# Editing a nanobody against CPXM1

The target is human probable carboxypeptidase X1 (CPXM1): TGCPPLGLESLRVSDSRLEASSSQSFGLGPHRGRLNIQSGLEDGDLYDGAWCAEEQDADPWFQVDAGHPTRFSGVITQGRNSVWRYDWVTSYKVQFSNDSRTWWGSRNHSSGMDAVFPANSDPETPVLNLLPEPQVARFIRLLPQTWLQGGAPCLRAEILAC

The starting nanobody, numbered sequentially along its chain, is: EVQLLESGGGEVQPGGSLRLSCAASGFTFSSYAISWYRQAPGKQREWVSTIYSGGKTNYAESVKGRFTISRDNAKNTLYLQMSSLRAEDTAVYYCARHGSKGSWYAFDYWGQGTLVTVKP

Modelled complex:
Amino acid sequence: TGCPPLGLESLRVSDSRLEASSSQSFGLGPHRGRLNIQSGLEDGDLYDGAWCAEEQDADPWFQVDAGHPTRFSGVITQGRNSVWRYDWVTSYKVQFSNDSRTWWGSRNHSSGMDAVFPANSDPETPVLNLLPEPQVARFIRLLPQTWLQGGAPCLRAEILAC
Amino acid sequence: EVQLLESGGGEVQPGGSLRLSCAASGFTFSSYAISWYRQAPGKQREWVSTIYSGGKTNYAESVKGRFTISRDNAKNTLYLQMSSLRAEDTAVYYCARHGSKGSWYAFDYWGQGTLVTVKP
């Protein structure tokens, strides 16, 4: 009855379909931005527990290529699972594209302005946001707007699609 | 100033129990993973247990089932409950804060240690 997950958590969406505006390190790259992914326990391993953009990135985004036109209906986010530091996004916008060049935003239905979705307030609790209107597109971007003060924009995600 | 102060060490008989404490100050304790390490005379420092910011725990195989790590974020205190103690558990026990991102070492601050002696 609800739309199923696209497959970030399950690895049905391969690493090659995930991109980001920037990453603090390989171990915090977009391939780690998968819902429920867990950090490795050794300092210096390449398996941190989220995607994290660079602190200097003025316009951070996390992008998923579904590979074909897909009806996107919702987004689930978590913060960063880490051995030494938690971080999390507290709000984000969502954009869509068919070619990864021209983007349009999810709109607040009543106002017509870009929707801003409340995100996380701790590192682990997943937060679901249903899109005001499902969108048919190939690419979806999450664009962090605010995050933990003094931290960095970090997230793990799953996408719901029918 | 970051400080980590261990306490609770002492002498105990085999099979006995001790509870170690590590009082933390000078940083946001709840945001960091903290570990226990130990060093027996003439041996290298050995990892014992880690507790992560969300409360998940991990243990060295040699102490699983006998030691329990916990934290009280309201009191900025890390604990290690040790039971079924054996002679090979004799060591100086240290708490250590995990390093920030980009550190070349696992830990950036260590306590002074507390001695645990399991009598023969």

The structures and binding effects here are all model predictions, so experiments might tell a different story.

1. For predicted binding, is the nanobody with G99V, K101T and W104T in CDR3 an upgrade or a downgrade? Neither; it fares as poorly as the start. The loop trades a flexible glycine, a positive charge and a large aromatic ring for small branched side chains, but neither version has a reliable placement on the target. The starting design remains the baseline.

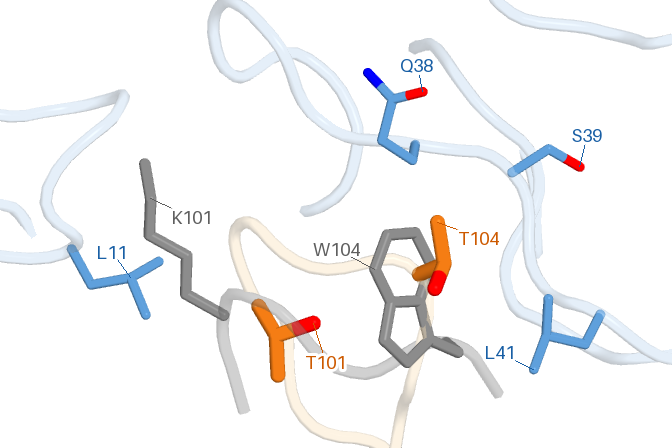
Binder substitutions K101T and W104T near target L11, Q38, S39 and L41, with the old binder overlaid on the new pose, old side chains gray, new ones orange and target residues blue. Throughout, dashed lines are the polar contacts of just the one model drawn; the text goes by what most predictions agree on, which may be fewer bonds.

2. Pick the right word for the S100Y variant's predicted binding: stronger or weaker? Neither; it is equally poor. Tyrosine gives CDR3 a broad ring in place of a small hydroxyl side chain, yet the nanobody's position stays uncertain, and the substitution is dropped.

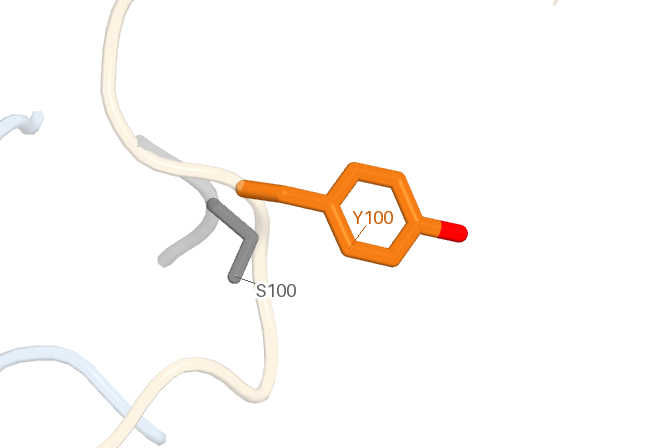
Binder substitution S100Y, with the old binder overlaid on the new pose and no target residue near enough to draw.

3. Would G99D, G102S and S103G help or hurt the modelled interaction? Neither, really. They add a negative charge to CDR3 and move its glycines, which can change where a loop bends. No dependable binding arrangement emerges, so the baseline stands.

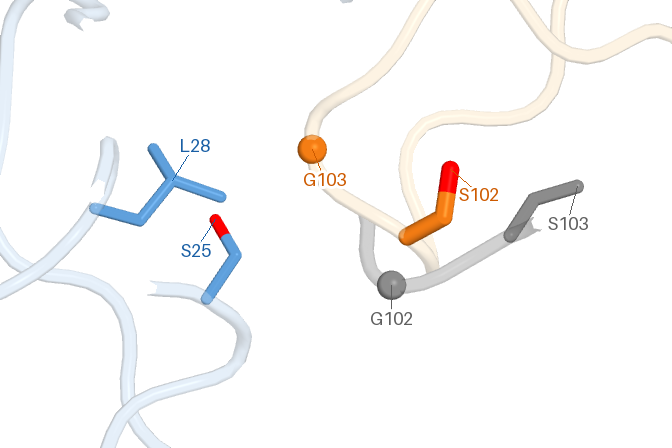
Binder substitutions S103G and G102S near target S25 and L28, with the old binder overlaid on the new pose.

4. Is F107Y an upgrade or a downgrade for computed binding? Neither; a sideways move. This substitution adds only a hydroxyl to a ring late in CDR3. With the docking still unresolved, there are no contacts to interpret, and phenylalanine stays.

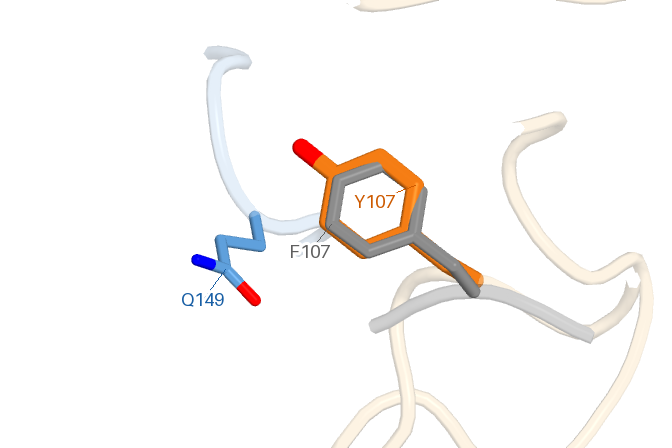
Binder substitution F107Y near target Q149, with the old binder overlaid on the new pose.

5. With Y52V and K56H in CDR2, is predicted binding stronger or weaker? Neither; it is as poor as before. Removing a tyrosine ring and swapping lysine for a shorter, mostly neutral histidine leaves the nanobody without a convincing site. Neither substitution is kept.

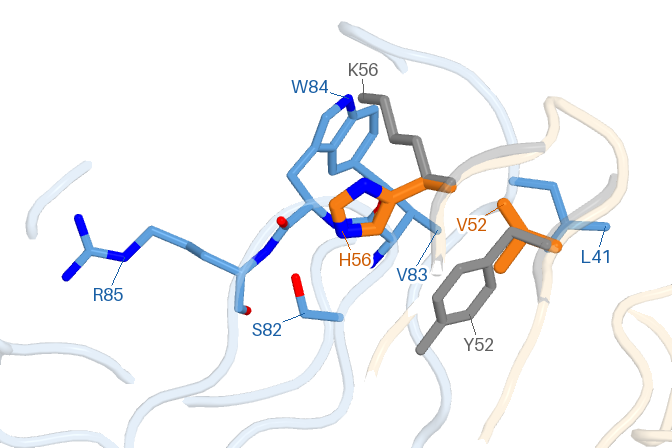
Binder substitutions K56H and Y52V near target L41, S82, V83, W84 and R85, with the old binder overlaid on the new pose.

6. Would S31N in CDR1 and S53T in CDR2 help or hurt the predicted interaction? Help, and by a lot. The previously unplaced nanobody now settles against a target loop. Its N31 rests on target Y86, and their backbones hydrogen-bond. Its T53 hydrogen-bonds to the backbone of target V83 through both main chain and side chain, and lies against target R85 and Y86. Threonine keeps serine's hydroxyl while favoring an extended backbone, which may suit this pairing, although the round cannot separate the two substitutions. Both enter the baseline.

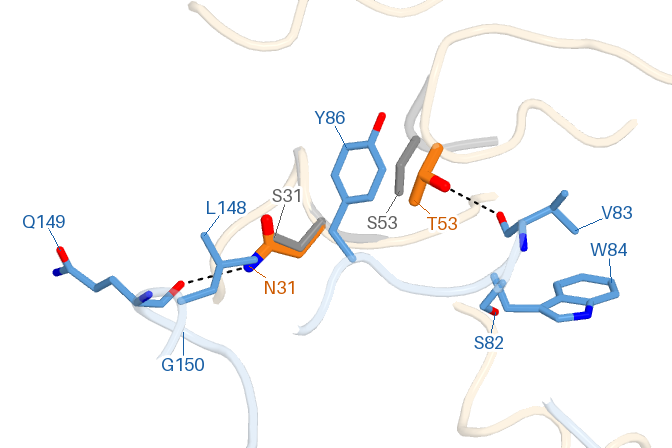
Binder substitutions S53T and S31N near target S82, V83, W84, Y86 and L148, with the old binder overlaid on the new pose.

7. For modelled binding, is the CDR3 combination S100Y, K101P, G102S and W104K an upgrade or a downgrade? Neither; about level. Binder Y100 only grazes the target, as serine did. P101 trades a faint contact with target D45 for a seat against target L28 and D48, and S102 reaches target L46. K104 keeps tryptophan's contact with target D43 and adds a salt bridge. These extra contacts do not explain the flat result, and the baseline is unchanged.

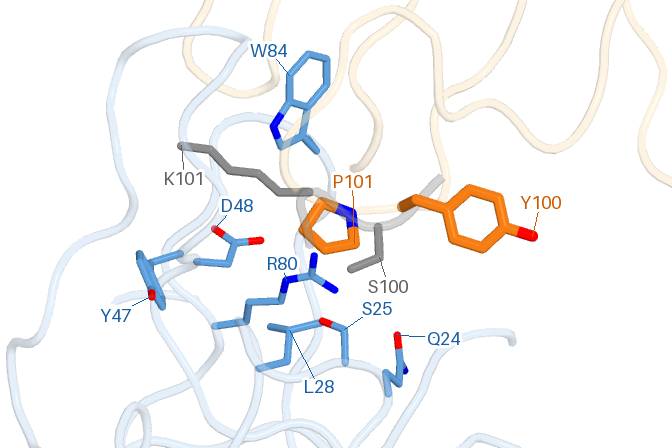
Binder substitutions K101P and S100Y among target Q24, S25, L28, Y47, D48, R80 and W84.

8. Which word fits predicted binding after N31H, T50R, G99D and S100W: stronger or weaker? Stronger. In CDR1, H31 keeps the backbone bond and contact with target Y86 and extends to target W88 and L148. Binder positions 50 and 99 previously had no steady partner. Now R50, in CDR2, forms a salt bridge with target D43 and leans on target W84, while D99 pairs with target R85. Where serine only skimmed the surface, binder W100 nestles among target L28, L46, Y47, D48 and W84. Matched charges and a better-filled surface plausibly both contribute, but no single substitution can take the credit. All four are carried forward.

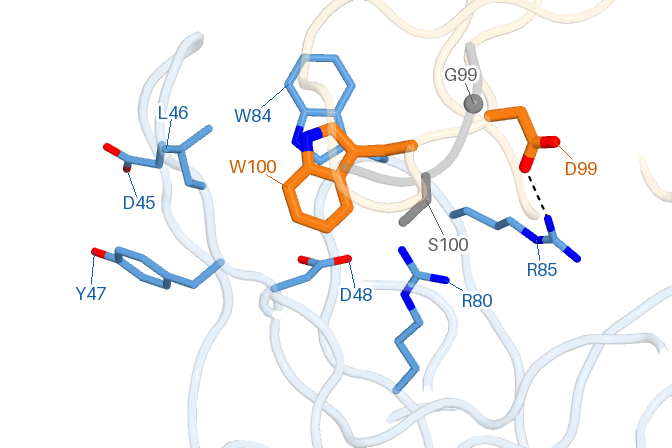
Binder substitutions S100W and G99D among target D45, L46, Y47, D48, R80, W84 and R85.

9. Would R50V help or hurt the computed interaction? Hurt, badly. Binder R50 offers a charge to target D43 and a long side chain to target W84, whereas short, nonpolar valine only brushes D43. Binder H31 also loses its contact with target W88. New hydrogen bonds elsewhere, including one from binder N58 to target D43, apparently cannot compensate. The baseline keeps arginine.

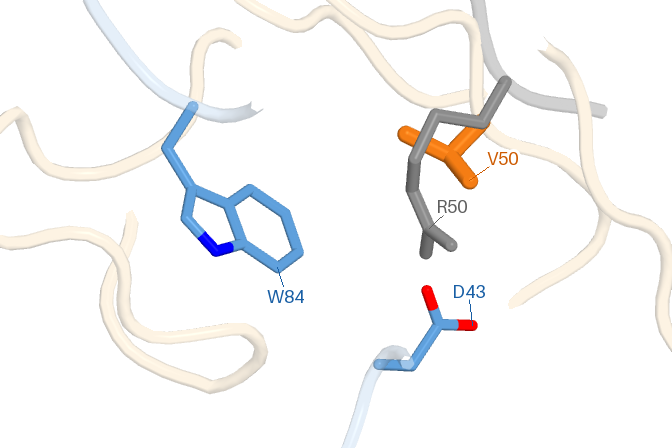
Binder substitution R50V beside target D43 and W84.

10. Are N58K in CDR2 and W104Y in CDR3 an upgrade or a downgrade for predicted binding? An upgrade. Binder N58 hardly reached target D43, but the longer, positive lysine forms a salt bridge with it. Meanwhile, binder Y104 gives up tryptophan's close fit against target D43 and G44, retaining only a glancing contact with D43. The new charge pair is a tempting explanation, though neither substitution is tested alone. Both join the baseline.

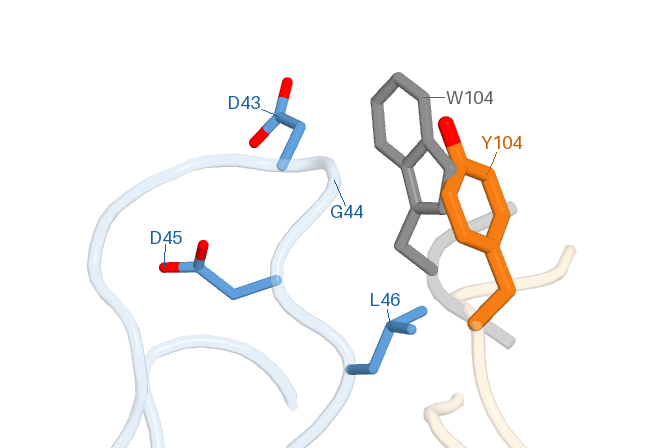
Binder substitution W104Y beside target D43, G44, D45 and L46.

11. Stronger or weaker: what is expected of binding with K101P, S103G and Y105D in CDR3? Neither; about equal. Binder K101 has a salt bridge to target E55 but sits near the like charge of target R85. Proline removes both and lies against target D48 and W84. Binder position 103 stays marginal, while D105 loses tyrosine's contact with target W84, which binder W100 also leaves. Gains and losses may cancel, and the set is not kept.

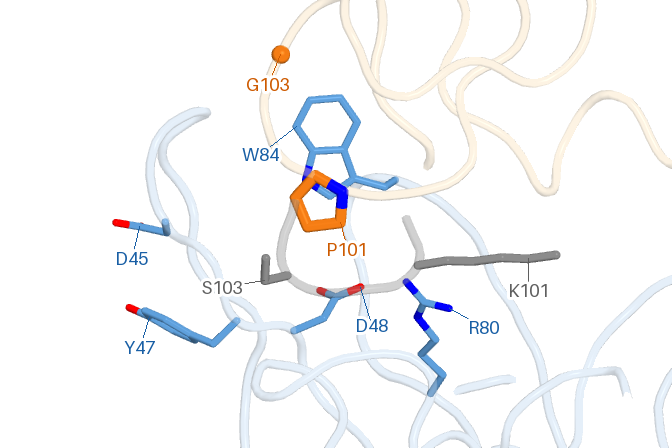
Binder substitutions K101P and S103G near target D45, Y47, D48, R80 and W84, with the old binder overlaid on the new pose.

12. Would R50N help or hurt the modelled interaction? Hurt, slightly. Asparagine loses the salt bridge to target D43 and only grazes target W84. Valine lost that bridge too, on an earlier baseline, so charge alone cannot explain its much larger penalty. A polar side chain may be easier to accommodate here, or new hydrogen bonds from binder G102 and S103 to target G27 and S25 may soften the loss. Arginine stays.

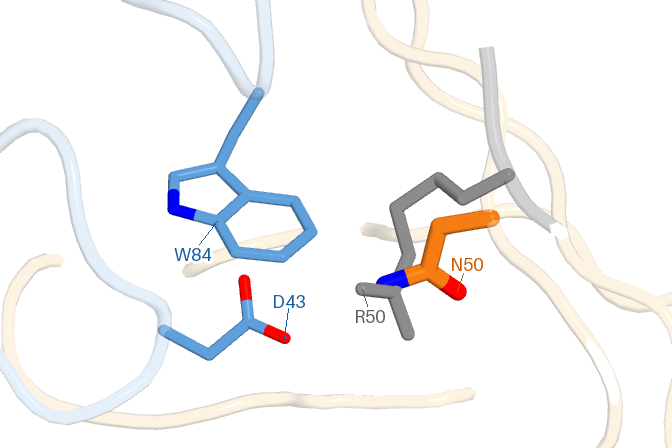
Binder substitution R50N beside target D43 and W84.

13. For predicted binding, is W100Y an upgrade or a downgrade? Neither; a sideways move. The smaller ring still meets target D48 and W84, and it exchanges contact with target L46 and Y47 for a hydrogen bond to the backbone of target D45. Binder K58 also gains a salt bridge with target E42. Either aromatic seems workable in this setting, with polar contacts perhaps making up for lost surface. The baseline retains tryptophan.

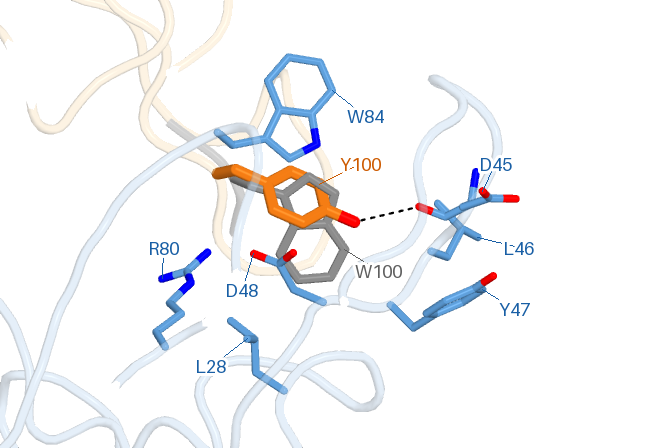
Binder substitution W100Y among target L28, D45, L46, Y47, D48, R80 and W84.

14. Pick the word for the G102R variant's computed binding: stronger or weaker? Neither; much the same. This CDR3 glycine skims target S25, and arginine merely skims target L46, finding no acidic partner. The salt bridge from binder D99 to target R85 disappears with little consequence, suggesting that it is not essential. Glycine remains.

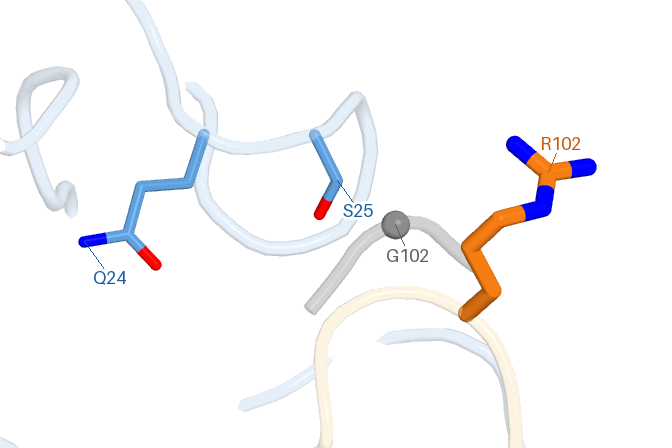
Binder substitution G102R near target Q24 and S25.

15. Would K56R in CDR2 and K101P in CDR3 help or hurt the predicted interaction? Help. Binder K56 had no lasting contact, whereas arginine, with its broad hydrogen-bonding head, engages the backbone of target L41. Binder P101 rests on target W84, giving up lysine's salt bridge to target E55 but also removing a positive charge near target R85. Proline may stiffen the loop as well. However, K101P also appeared in the level results of rounds 7 and 11, so its own contribution is uncertain. The pair enters the baseline.

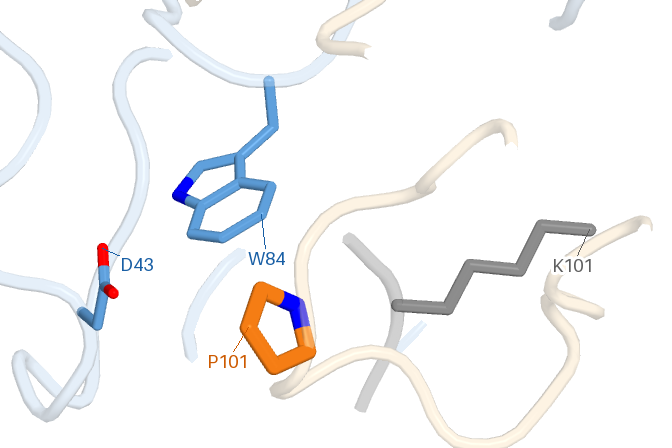
Binder substitution K101P near target D43 and W84, with the old binder overlaid on the new pose.

16. Is the variant with T53G and P101I an upgrade or a downgrade for modelled binding? A large downgrade. Binder T53 hydrogen-bonds to the backbone of target S82 and V83 and fits against target V83, W84 and Y86. Glycine keeps only a trace of that contact. Binder I101 leaves target W84 for target Q24 and S25, while binder H31 and R56 lose their holds on target W88 and L41. A loosened CDR2 anchor is a plausible cause, but losing proline may matter too. Both substitutions are discarded.

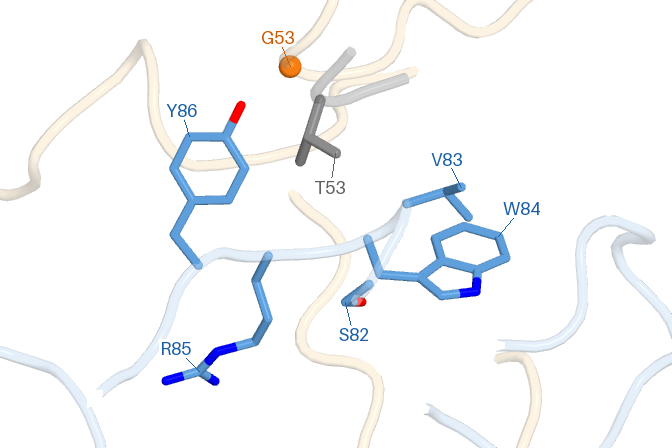
Binder substitution T53G beside target S82, V83, W84, R85 and Y86.

17. Is predicted binding stronger or weaker with T53W? Far weaker. Tryptophan touches more of the target, adding R85 and P123, and still hydrogen-bonds to the backbone of target S82 and V83. However, the bond joining its own backbone to that of target V83 is gone, and binder H31 loses target W88. The bulky ring may disturb the close pairing of the chains, at a cost that extra contact cannot repay. Threonine stays.

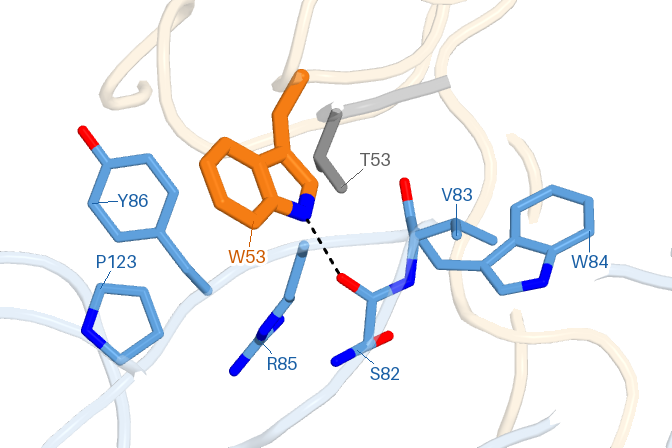
Binder substitution T53W beside target S82, V83, W84, R85, Y86 and P123.

The best design is the baseline from round 15, which has a confidently modelled interface and is predicted to bind far better than the start. It carries S31H, T50R, S53T, K56R, N58K, G99D, S100W, K101P and W104Y: EVQLLESGGGEVQPGGSLRLSCAASGFTFSHYAISWYRQAPGKQREWVSRIYTGGRTKYAESVKGRFTISRDNAKNTLYLQMSSLRAEDTAVYYCARHDWPGSYYAFDYWGQGTLVTVKP

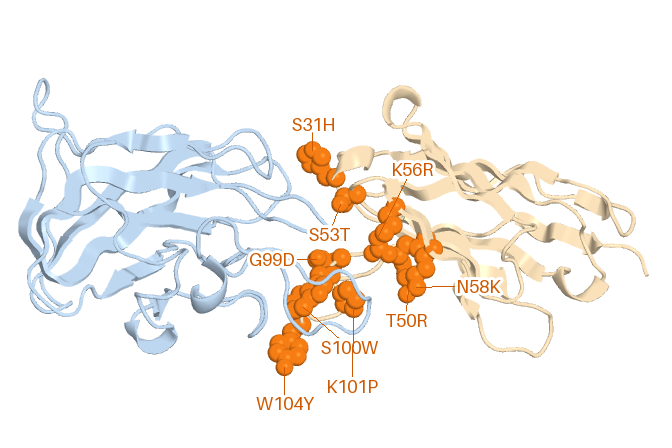
The whole final complex, with the target pale blue, the binder pale orange and side chains that differ from the start as orange spheres.

Against CPXM1, the predictions favor a close backbone pairing with the target loop from S82 to Y86. Binder H31, A33 and T53 hydrogen-bond main chain to main chain with target Y86, W84 and V83, respectively. Binder position 53 appears to want a compact, hydroxyl-bearing side chain such as threonine. At binder position 31, histidine also reaches target W88, a contact missing from every sharply worse variant, though never tested on its own.

Around that pairing, the favored designs enclose target W84 with binder residues including R50, Y52, H98, W100 and P101, with tyrosine an acceptable alternative at position 100. They also meet target D43 with long, positive side chains at binder positions 50 and 58, and reach the backbone of target L41 with binder R56. Among these charged residues, R50 has the most direct support, since both replacements weaken predicted binding.

The predictions argue against shortening binder R50, especially to valine, and against tryptophan or, less certainly, glycine at binder position 53. Substitutions confined to CDR3 bring no predicted gain in these rounds, and added contact appears to be a poor trade when it disturbs the backbone pairing.